# A minibinder against a bdelloid rotifer nuclear receptor domain

The surface covered by this binder belongs to a nuclear receptor domain-containing protein from Bdelloidea. It combines nonpolar side chains on helices with neighboring loops rich in charged and polar groups. The binder, 91 residues long, meets it mainly with its second and third helices.

Target sequence: MSTSSSTNRRHISVCSVCGDKASGKHYGVMSCDGCRGFFKRSVRRKIEYKCKGDSTCQVDVNRRNQCQACRFQRCLAMKMKPSGENY

Starting binder: QKKHKKKKKKKKKKLKKEFKKLIKKAKKLIKKLEKQLKKKPKSKYGEQAYYVQQFRELLRELAKNPSEEALRVLKQLLSFLKNMIKKLKKQ

Predicted structure:
């Protein structure tokens, strides 16, 4: 017997990068405010992220801040683009 | 007036030239990396192979709209590709 029906919003409200709750489409991709801000800073600043491992660090809500290189790599793999603010 | 516009036009032309050069370099690295990944077990490197495939599509999108932000993305992408190739060679 089912006791809950409030869990069916996952496909339109989930961050493609880390799986947090998405606030909308940013840089062409459904993403949370955290990953939106991270991508914004990453493309506006002269930065070079380097992964200390083998570029396979897990990127989820709990670990997304542990490796900036893998977070940015995933942003790019999910097709976030500087010109992608058109929805 | 004329000097200001000429400097802005020259800077934009320089940006597009560097962008084109780096796009060509990134395409070569992607091709090399795809070849190396075919030799690796998919259970361990499958996600990396997926990422490289997505990076090829990203290059097409970046080429459409050169900008300072797009150039920074491209430079970081090149860094990712070089690092992945280097790590795969050590195996």
């Amino acid at each position: 017997m089912s006791t809950s029906s409030s869990t069916n919003r996952r496909h339109i409200s989930v961050c493609s990068v880390c799986g947090d709750k998405a606030s909308g489409k940013h840089y062409g991709v459904m993403s949370c405010d955290g990953c939106r801000g991270f991508f914004k800073r990453s493309v506006r600043r002269k930065i070079e992220y380097k992964c200390k491992g083998d570029s396979t660090c897990q990127v989820d809500v709990n670990r997304r801040n542990q490796c900036q290189a893998c977070r940015f790599q995933r942003c790019l793999a999910m097709k976030m683009k500087p010109s992608g603010e058109n929805y | 007036q004329k000097k200001h516009k000429k400097k802005k036009k020259k800077k934009k032309k320089k940006l597009k030239k560097e962008f084109k050069k780096l796009i060509k370099k990134a395409k070569k690295l992607i091709k090399k990396l795809e070849k190396q990944l075919k030799k690796k077990p998919k259970s361990k490197y499958g996600e990396q192979a997926y990422y490289v495939q997505q990076f090829r599509e990203l290059l097409r999108e970046l080429a459409k709209n050169p900008s300072e932000e797009a150039l920074r993305v491209l430079k970081q992408l090149l860094s990712f590709l070089k690092n992945m190739i280097k790590k795969l060679k050590k195996q």

At the outset, binder Y51, F55, L58, V73 and F80 cover a helical patch formed by target V43, F72, Q73, L76 and A77, while binder E47 and E57 pair with target R74 and K79. All structures and binding effects here are computed, not measured, and may be mistaken.

Each mutant is made from, and compared with, the current lead, initially the starting binder. Replaced residues are always the binder's, and the partners they touch are the target's.

## Y50F and E61R

Y50 only grazes target M78, and E61 rests against target K81, both from helix 2. The replacements leave the predicted hold on the target far looser, and are dropped. No reliable pose emerges. Arginine may be repelled by K81, though the lost tyrosine hydroxyl could also contribute.

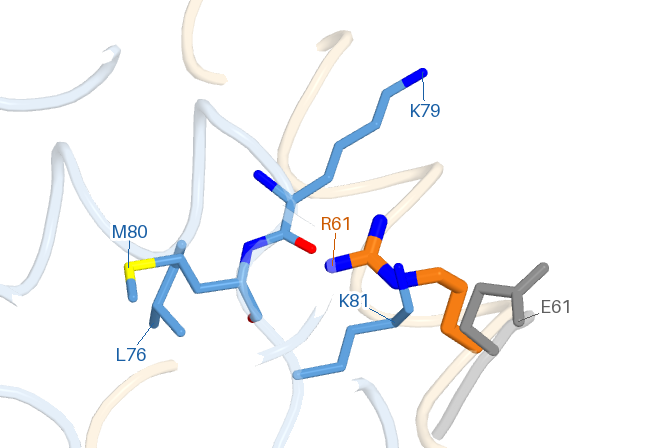
E61R laid onto the earlier design's pose near target K79 and K81, with the old side chain gray, the new one orange and target residues blue. Dashes in these pictures mark polar contacts in a single prediction; the text counts only contacts that most of the models share.

## Y51T, E57L and F80Y

Y51 lies on target Q73 and A77 and hydrogen-bonds to R74. E57 pairs with K79, and F80, in helix 3, covers A69, F72, Q73 and L76. Predicted affinity falls steeply, and the lead stands. The mutant has no dependable pose. Removing a ring, removing a charge and adding a hydroxyl at a largely nonpolar site are all plausible costs.

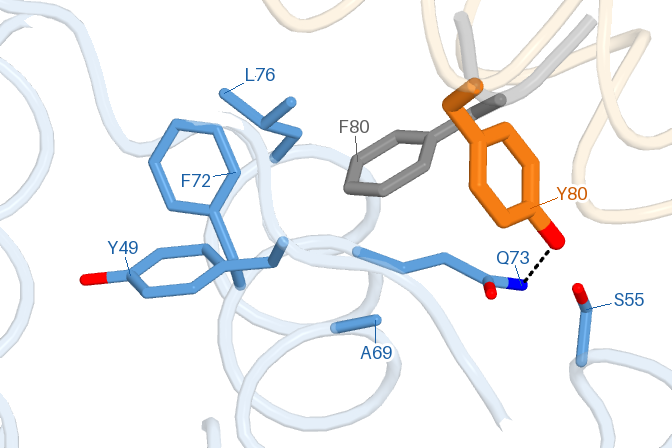
F80Y beside target A69, F72, Q73 and L76.

## F19M

F19, in helix 1, has no lasting contact with the target. Modeling suggests that the binder gains affinity, and this mutant becomes the current lead. Methionine makes no lasting contact either. Elsewhere, binder K44 pairs with target D54, binder Q48 bonds to the backbone of target S55, and binder F80 trades A69, F72 and L76 for S55. The effect appears indirect, perhaps through altered packing of the binder's helices.

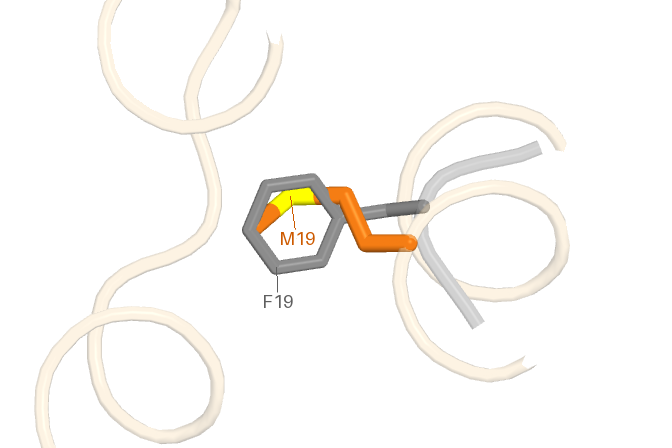
F19M, with no target residue near enough to be drawn.

## K44Y and N83Q

K44, in helix 2, forms a salt bridge with target D54, while N83, in helix 3, brushes S55. The result is a weaker predicted binder, and the lead is unchanged. Y44 finds no steady partner here, and Q83 only skims the target loop around C51. Losing the bridge without compensation may matter, but either replacement could be responsible.

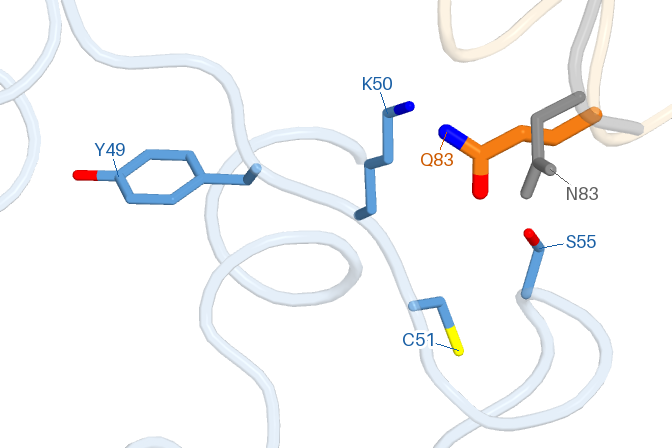
N83Q near target Y49, K50, C51 and S55.

## Q54N, F80L and L88A

Q54 lightly touches target A77 and K79 from helix 2, F80 lies against S55 and Q73, and L88 has no steady partner. The computed change in binding is negligible, so the lead is kept. N54 bonds to the backbone of A77, and L80 sits on F72 and Q73. In this combination, a smaller nonpolar side chain seems adequate at position 80.

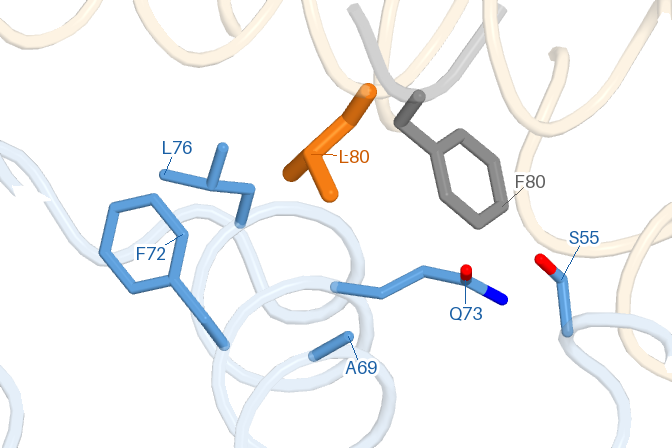
F80L among target S55, F72, Q73 and L76.

## K44Y, A70T and R72T

K44 pairs with target D54. In helix 3, A70 grazes P82, while R72 bonds to the backbone of V43 and leans on R44. The modeled hold tightens, and all three replacements enter the current lead.

Y44 now lies on D54 and T56 and hydrogen-bonds to D54. T70 packs against P82, and T72 against V43 and K46. Threonine's short branch may fit these spots well, and removing arginine may ease repulsion from target R44 and K46. Tyrosine 44, unengaged alongside N83Q, appears to depend on its context.

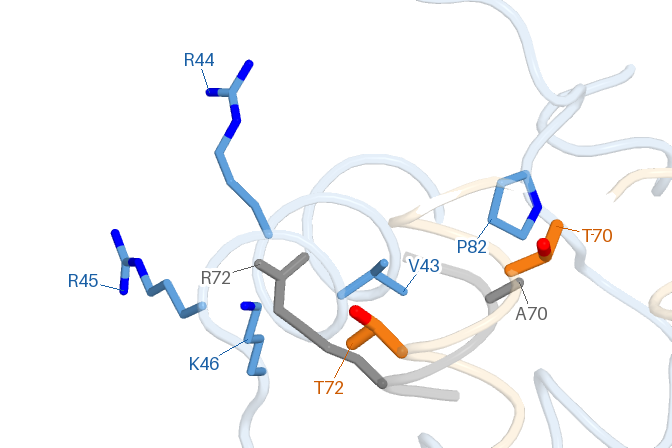
R72T and A70T beside target V43, R44, K46 and P82.

## L58Y, E61K and L77F

L58, in helix 2, contacts target L76 and K79. E61 forms a salt bridge with K81, and L77, in helix 3, touches L76. Predicted affinity is greatly diminished, and the mutant is set aside with no trustworthy pose. As with E61R, a positive charge would face K81, a likely penalty, although the two new rings could also crowd the site.

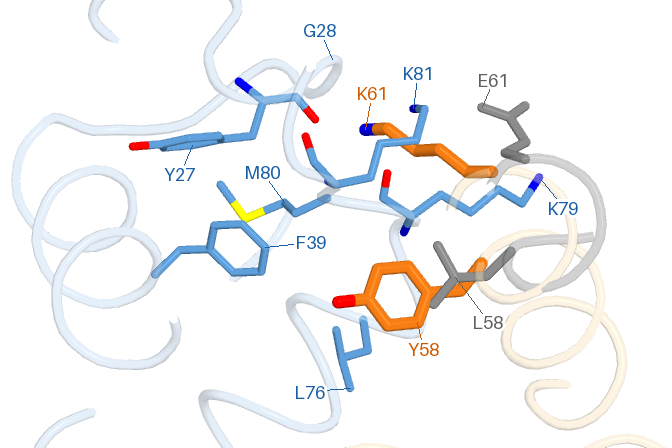
L58Y and E61K laid onto the earlier design's pose, near target L76, K79, M80 and K81.

## Y51F, F55T and F80H

Y51 covers target Q73, R74 and A77 and hydrogen-bonds to R74. F55, a helical turn away, covers L76 and A77, and F80 touches Q73. Modeling indicates a large loss of affinity, and the lead stands. No convincing pose is found. Phenylalanine cannot make the tyrosine's side-chain hydrogen bond, while threonine and histidine probably cover the nonpolar patch poorly.

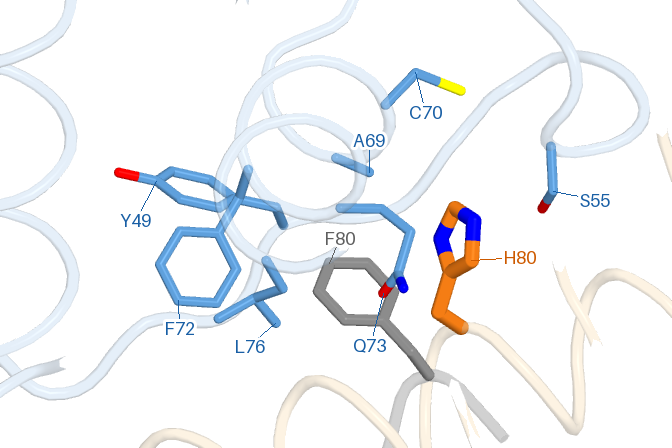
F80H beside target A69, F72, Q73 and L76.

## Q54K, L58Y and S79N

Q54 touches target A77 and hydrogen-bonds to K79, L58 rests on L76 and K79, and S79, in helix 3, bonds to E48. These replacements give an about equally good binder in prediction, and are not adopted. Y58 keeps leucine's contacts and adds a bond to the backbone of M80, while N79 bonds to the backbone of Y49. However, K54 loses K79, and binder Y44 releases target D54, so gains and losses may cancel.

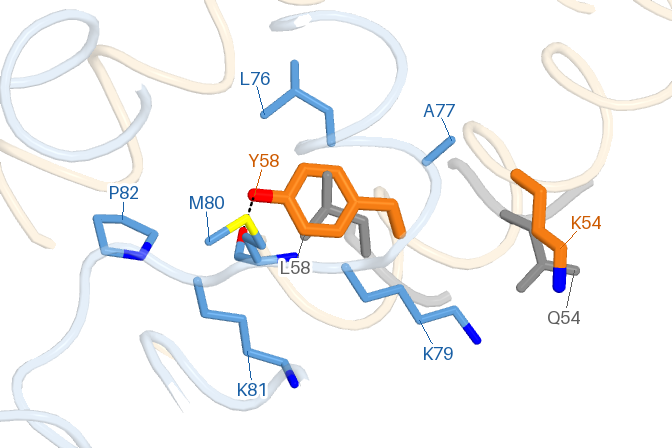
L58Y and Q54K near target L76, A77, K79 and M80.

## S67H

S67, in the loop between helices 2 and 3, has no regular partner. Predicted binding is essentially unchanged, and the lead keeps serine. Histidine only brushes target P82, probably too lightly to matter. The salt bridge between binder E57 and target K79 also lapses without evident cost.

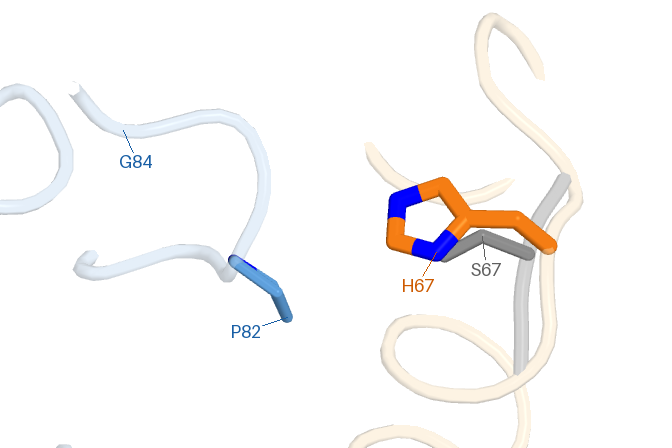
S67H near target P82 and G84.

## N65G

N65, in the same loop, makes slight contact with target S83. Glycine loosens the predicted hold and is not carried forward. It has no steady partner, and the distant binder Y44 loses target D54. Glycine may make the loop too flexible to position the helices well, since the lost local contact alone explains little.

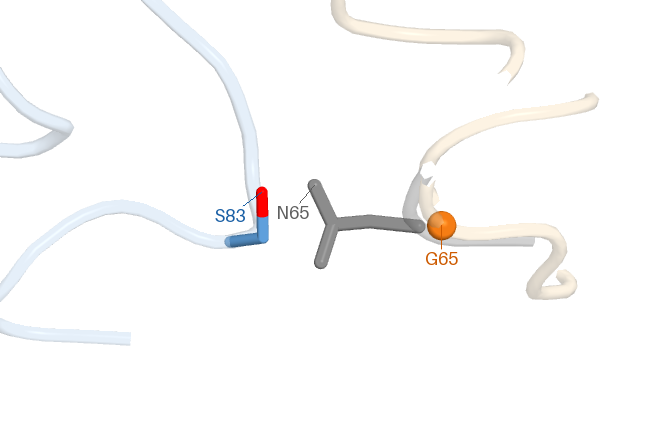
N65G beside target S83.

## E57K, T72N and F80L

E57 forms a salt bridge with target K79, T72 rests on V43 and K46, and F80 touches Q73. Computed affinity drops sharply, leaving the lead in place. N72 bonds to the backbone of V43, and L80 contacts A69 and Q73, but K57 brings a positive charge close to K79. Because F80L was tolerated in another combination, repulsion is the likelier cause, though T72N is not excluded.

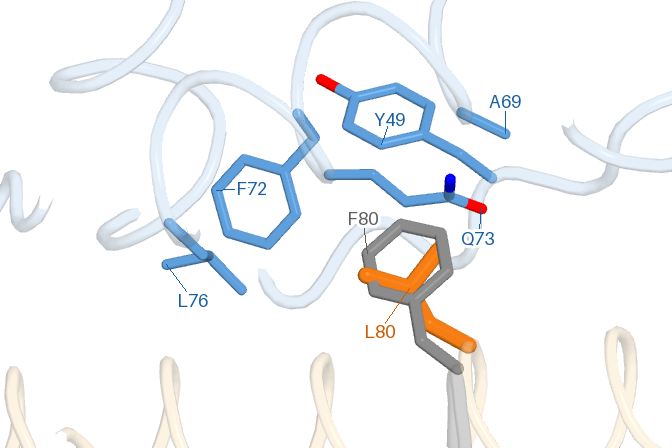
F80L among target A69, F72, Q73 and L76.

## Y45W and Q76R

Y45, in helix 2, lies on target T56. Q76, in helix 3, touches F72 and bonds to the backbone of S42 and I47. Modeling suggests that the binder loses affinity, and neither replacement is kept. W45 has no steady contact, whereas R76 retains glutamine's bonds and adds one to the backbone of R45. That addition may be outweighed by the lost T56 contact or by placing arginine in a basic neighborhood.

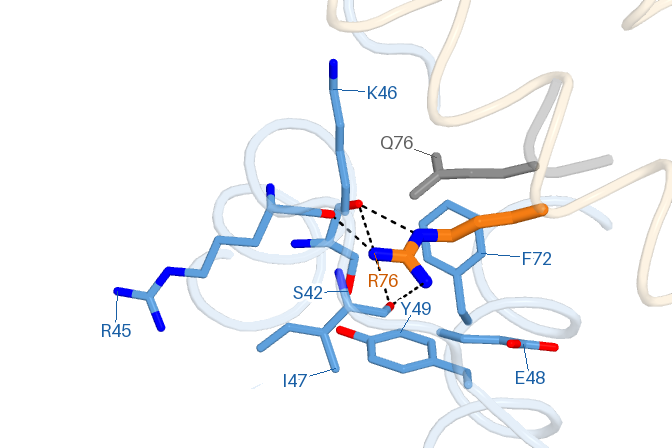
Q76R beside target S42, R45, I47, Y49 and F72.

## L58Y and N65E

L58 contacts target L76 and K79, and N65 grazes S83. The pair yields a stronger predicted binder, which becomes the current lead. Y58 preserves leucine's packing, extends it to M80 and bonds to that residue's backbone. E65 hydrogen-bonds to S83, and binder Y44 gains a bond to target T56. Tyrosine seems to suit a nonpolar spot bordered by accessible backbone, but neither replacement is tested alone.

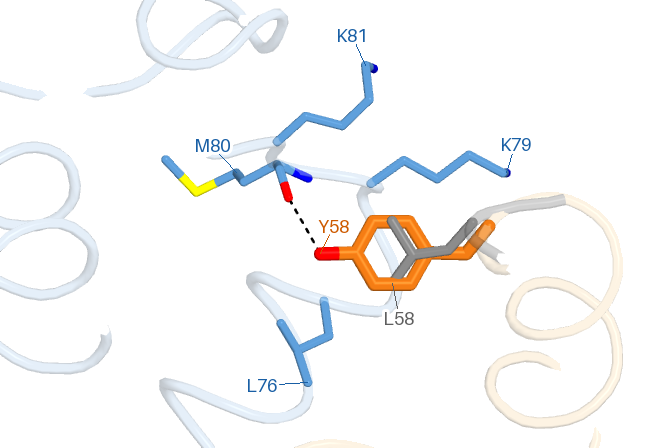
L58Y against target L76, K79, M80 and K81.

## Y50I, Y51I and Y58R

Y50 skims target M78, Y51 covers Q73, R74 and A77, and Y58 spans L76, K79 and M80. The predicted change in binding is a large decrease, so all three tyrosines stay. I50 has no steady partner, and I51 keeps only Q73, losing the hydrogen bond to R74. R58 still bonds to the backbone of M80 but gives up the packing. Lost coverage of the target helix probably matters, and the backbone bond evidently cannot make up for it.

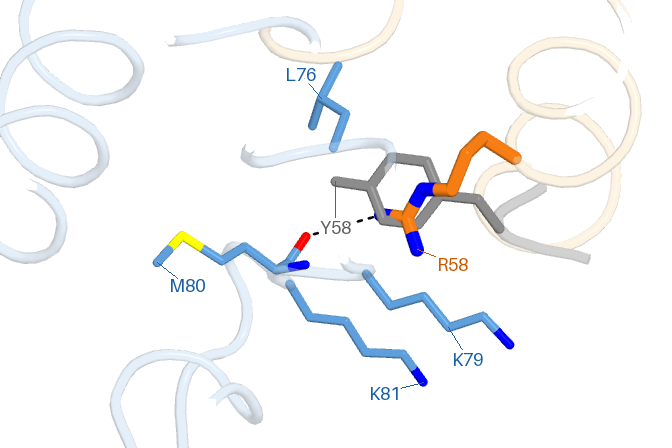
Y58R near target L76, K79, M80 and K81.

## E57R and E69Y

E57 rests against target K79, and E69, at the start of helix 3, against V43 and P82. The modeled hold becomes much looser, and the lead is retained. Y69 keeps its predecessor's contacts and reaches target Y87, while R57 sits close to the like-charged K79. The parallel with E57K suggests repulsion, although removing a second acid beside this basic surface may add to the loss.

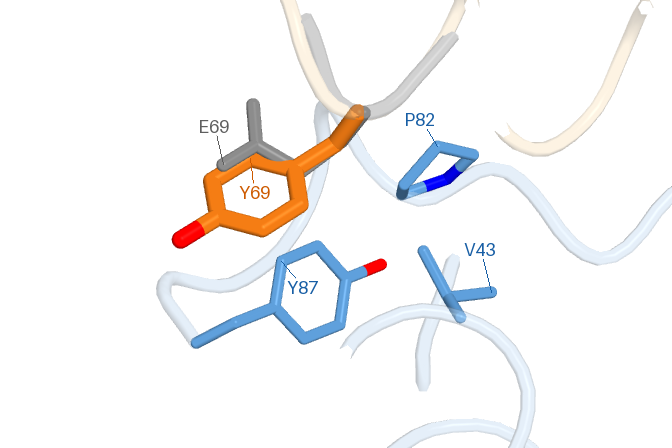
E69Y beside target V43, P82 and Y87.

## Q48R, F55N and Y58I

Q48, in helix 2, touches target S55 and T56 and bonds to the backbone of S55. F55 covers L76 and A77, and Y58 spans L76, K79 and M80. Predicted affinity is far lower, and the mutant is discarded. The binder shifts: R48 bonds to T56, N55 bonds to Q73, and I58 touches only L76. The new polar contacts appear to be poor substitutes for nonpolar coverage.

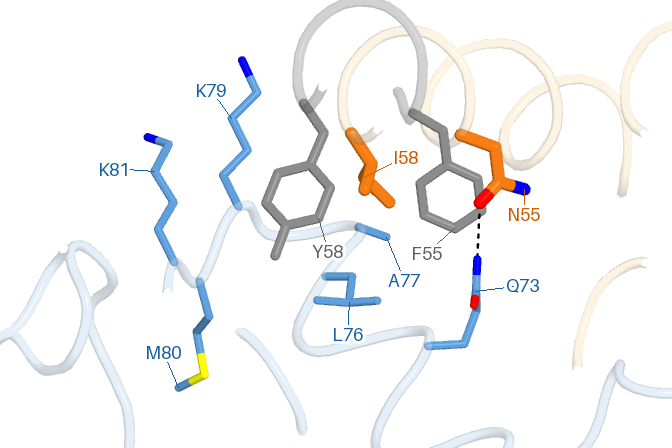
Y58I and F55N near target Q73, L76, A77 and M80.

## Y58W, T72V and L77K

Y58 packs against target L76, K79 and M80 and bonds to the M80 backbone. T72 rests on V43 and K46, and L77 on L76. Modeling points to a large loss of affinity, and the lead stands. W58 keeps tyrosine's contacts and adds K81, V72 keeps threonine's, and K77 touches L76 and bonds to Q73. These contacts do not explain the loss. Burying lysine's charge beside L76 is one possibility, and binder Y44 also loses its hydrogen bonds to the target.

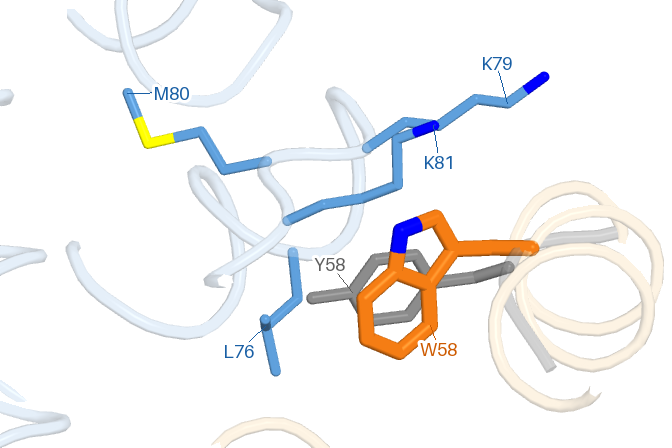
Y58W against target L76, K79, M80 and K81.

## The best design overall

The best design carries F19M, K44Y, L58Y, N65E, A70T and R72T. It has a confidently modeled interface and is predicted to bind far better than the starting binder.

Final binder: QKKHKKKKKKKKKKLKKEMKKLIKKAKKLIKKLEKQLKKKPKSYYGEQAYYVQQFREYLRELAKEPSEETLTVLKQLLSFLKNMIKKLKKQ

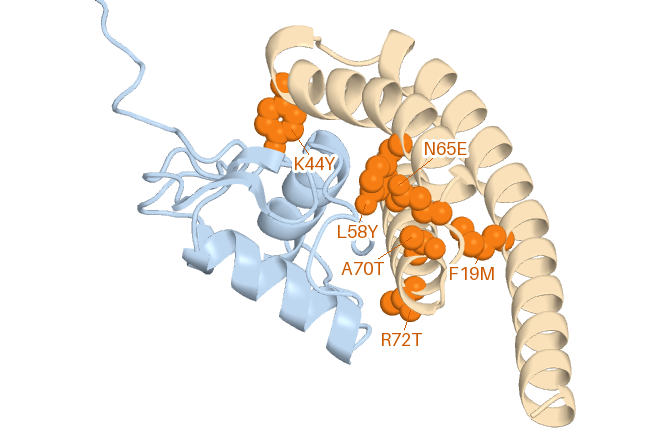
The final complex, with the target pale blue, the binder pale orange and side chains that differ from the start as orange spheres.

## What this target wants from a binder

The predictions favor nonpolar coverage of the target helix from F72 to A77, supplied by binder Y51, F55, Y58, L77 and F80. Tyrosine suits positions 51 and 58, where it both packs and hydrogen-bonds, to target R74 and the M80 backbone respectively. Position 80 can apparently accept leucine. Compact side chains at binder 70, 72 and 73 fit around target V43 and P82.

Around this center, the models favor acids facing the target's bases: binder E47 opposite R74, E57 opposite K79 and E61 opposite K81. Hydrogen-bonding side chains secure the loops, with binder Y44 and Q48 at target D54 to T56, binder Q76 at the backbone of S42 and I47, and binder E65 at S83. Away from the interface, methionine is preferred to phenylalanine at binder position 19.

The predictions disfavor positive charge at binder 57 or 61, smaller nonaromatic residues at 51 or 55, lysine at 77 and glycine at 65. Except for F19M and N65G, these preferences rest on modeled contacts and combined replacements, so the share of any one position remains uncertain.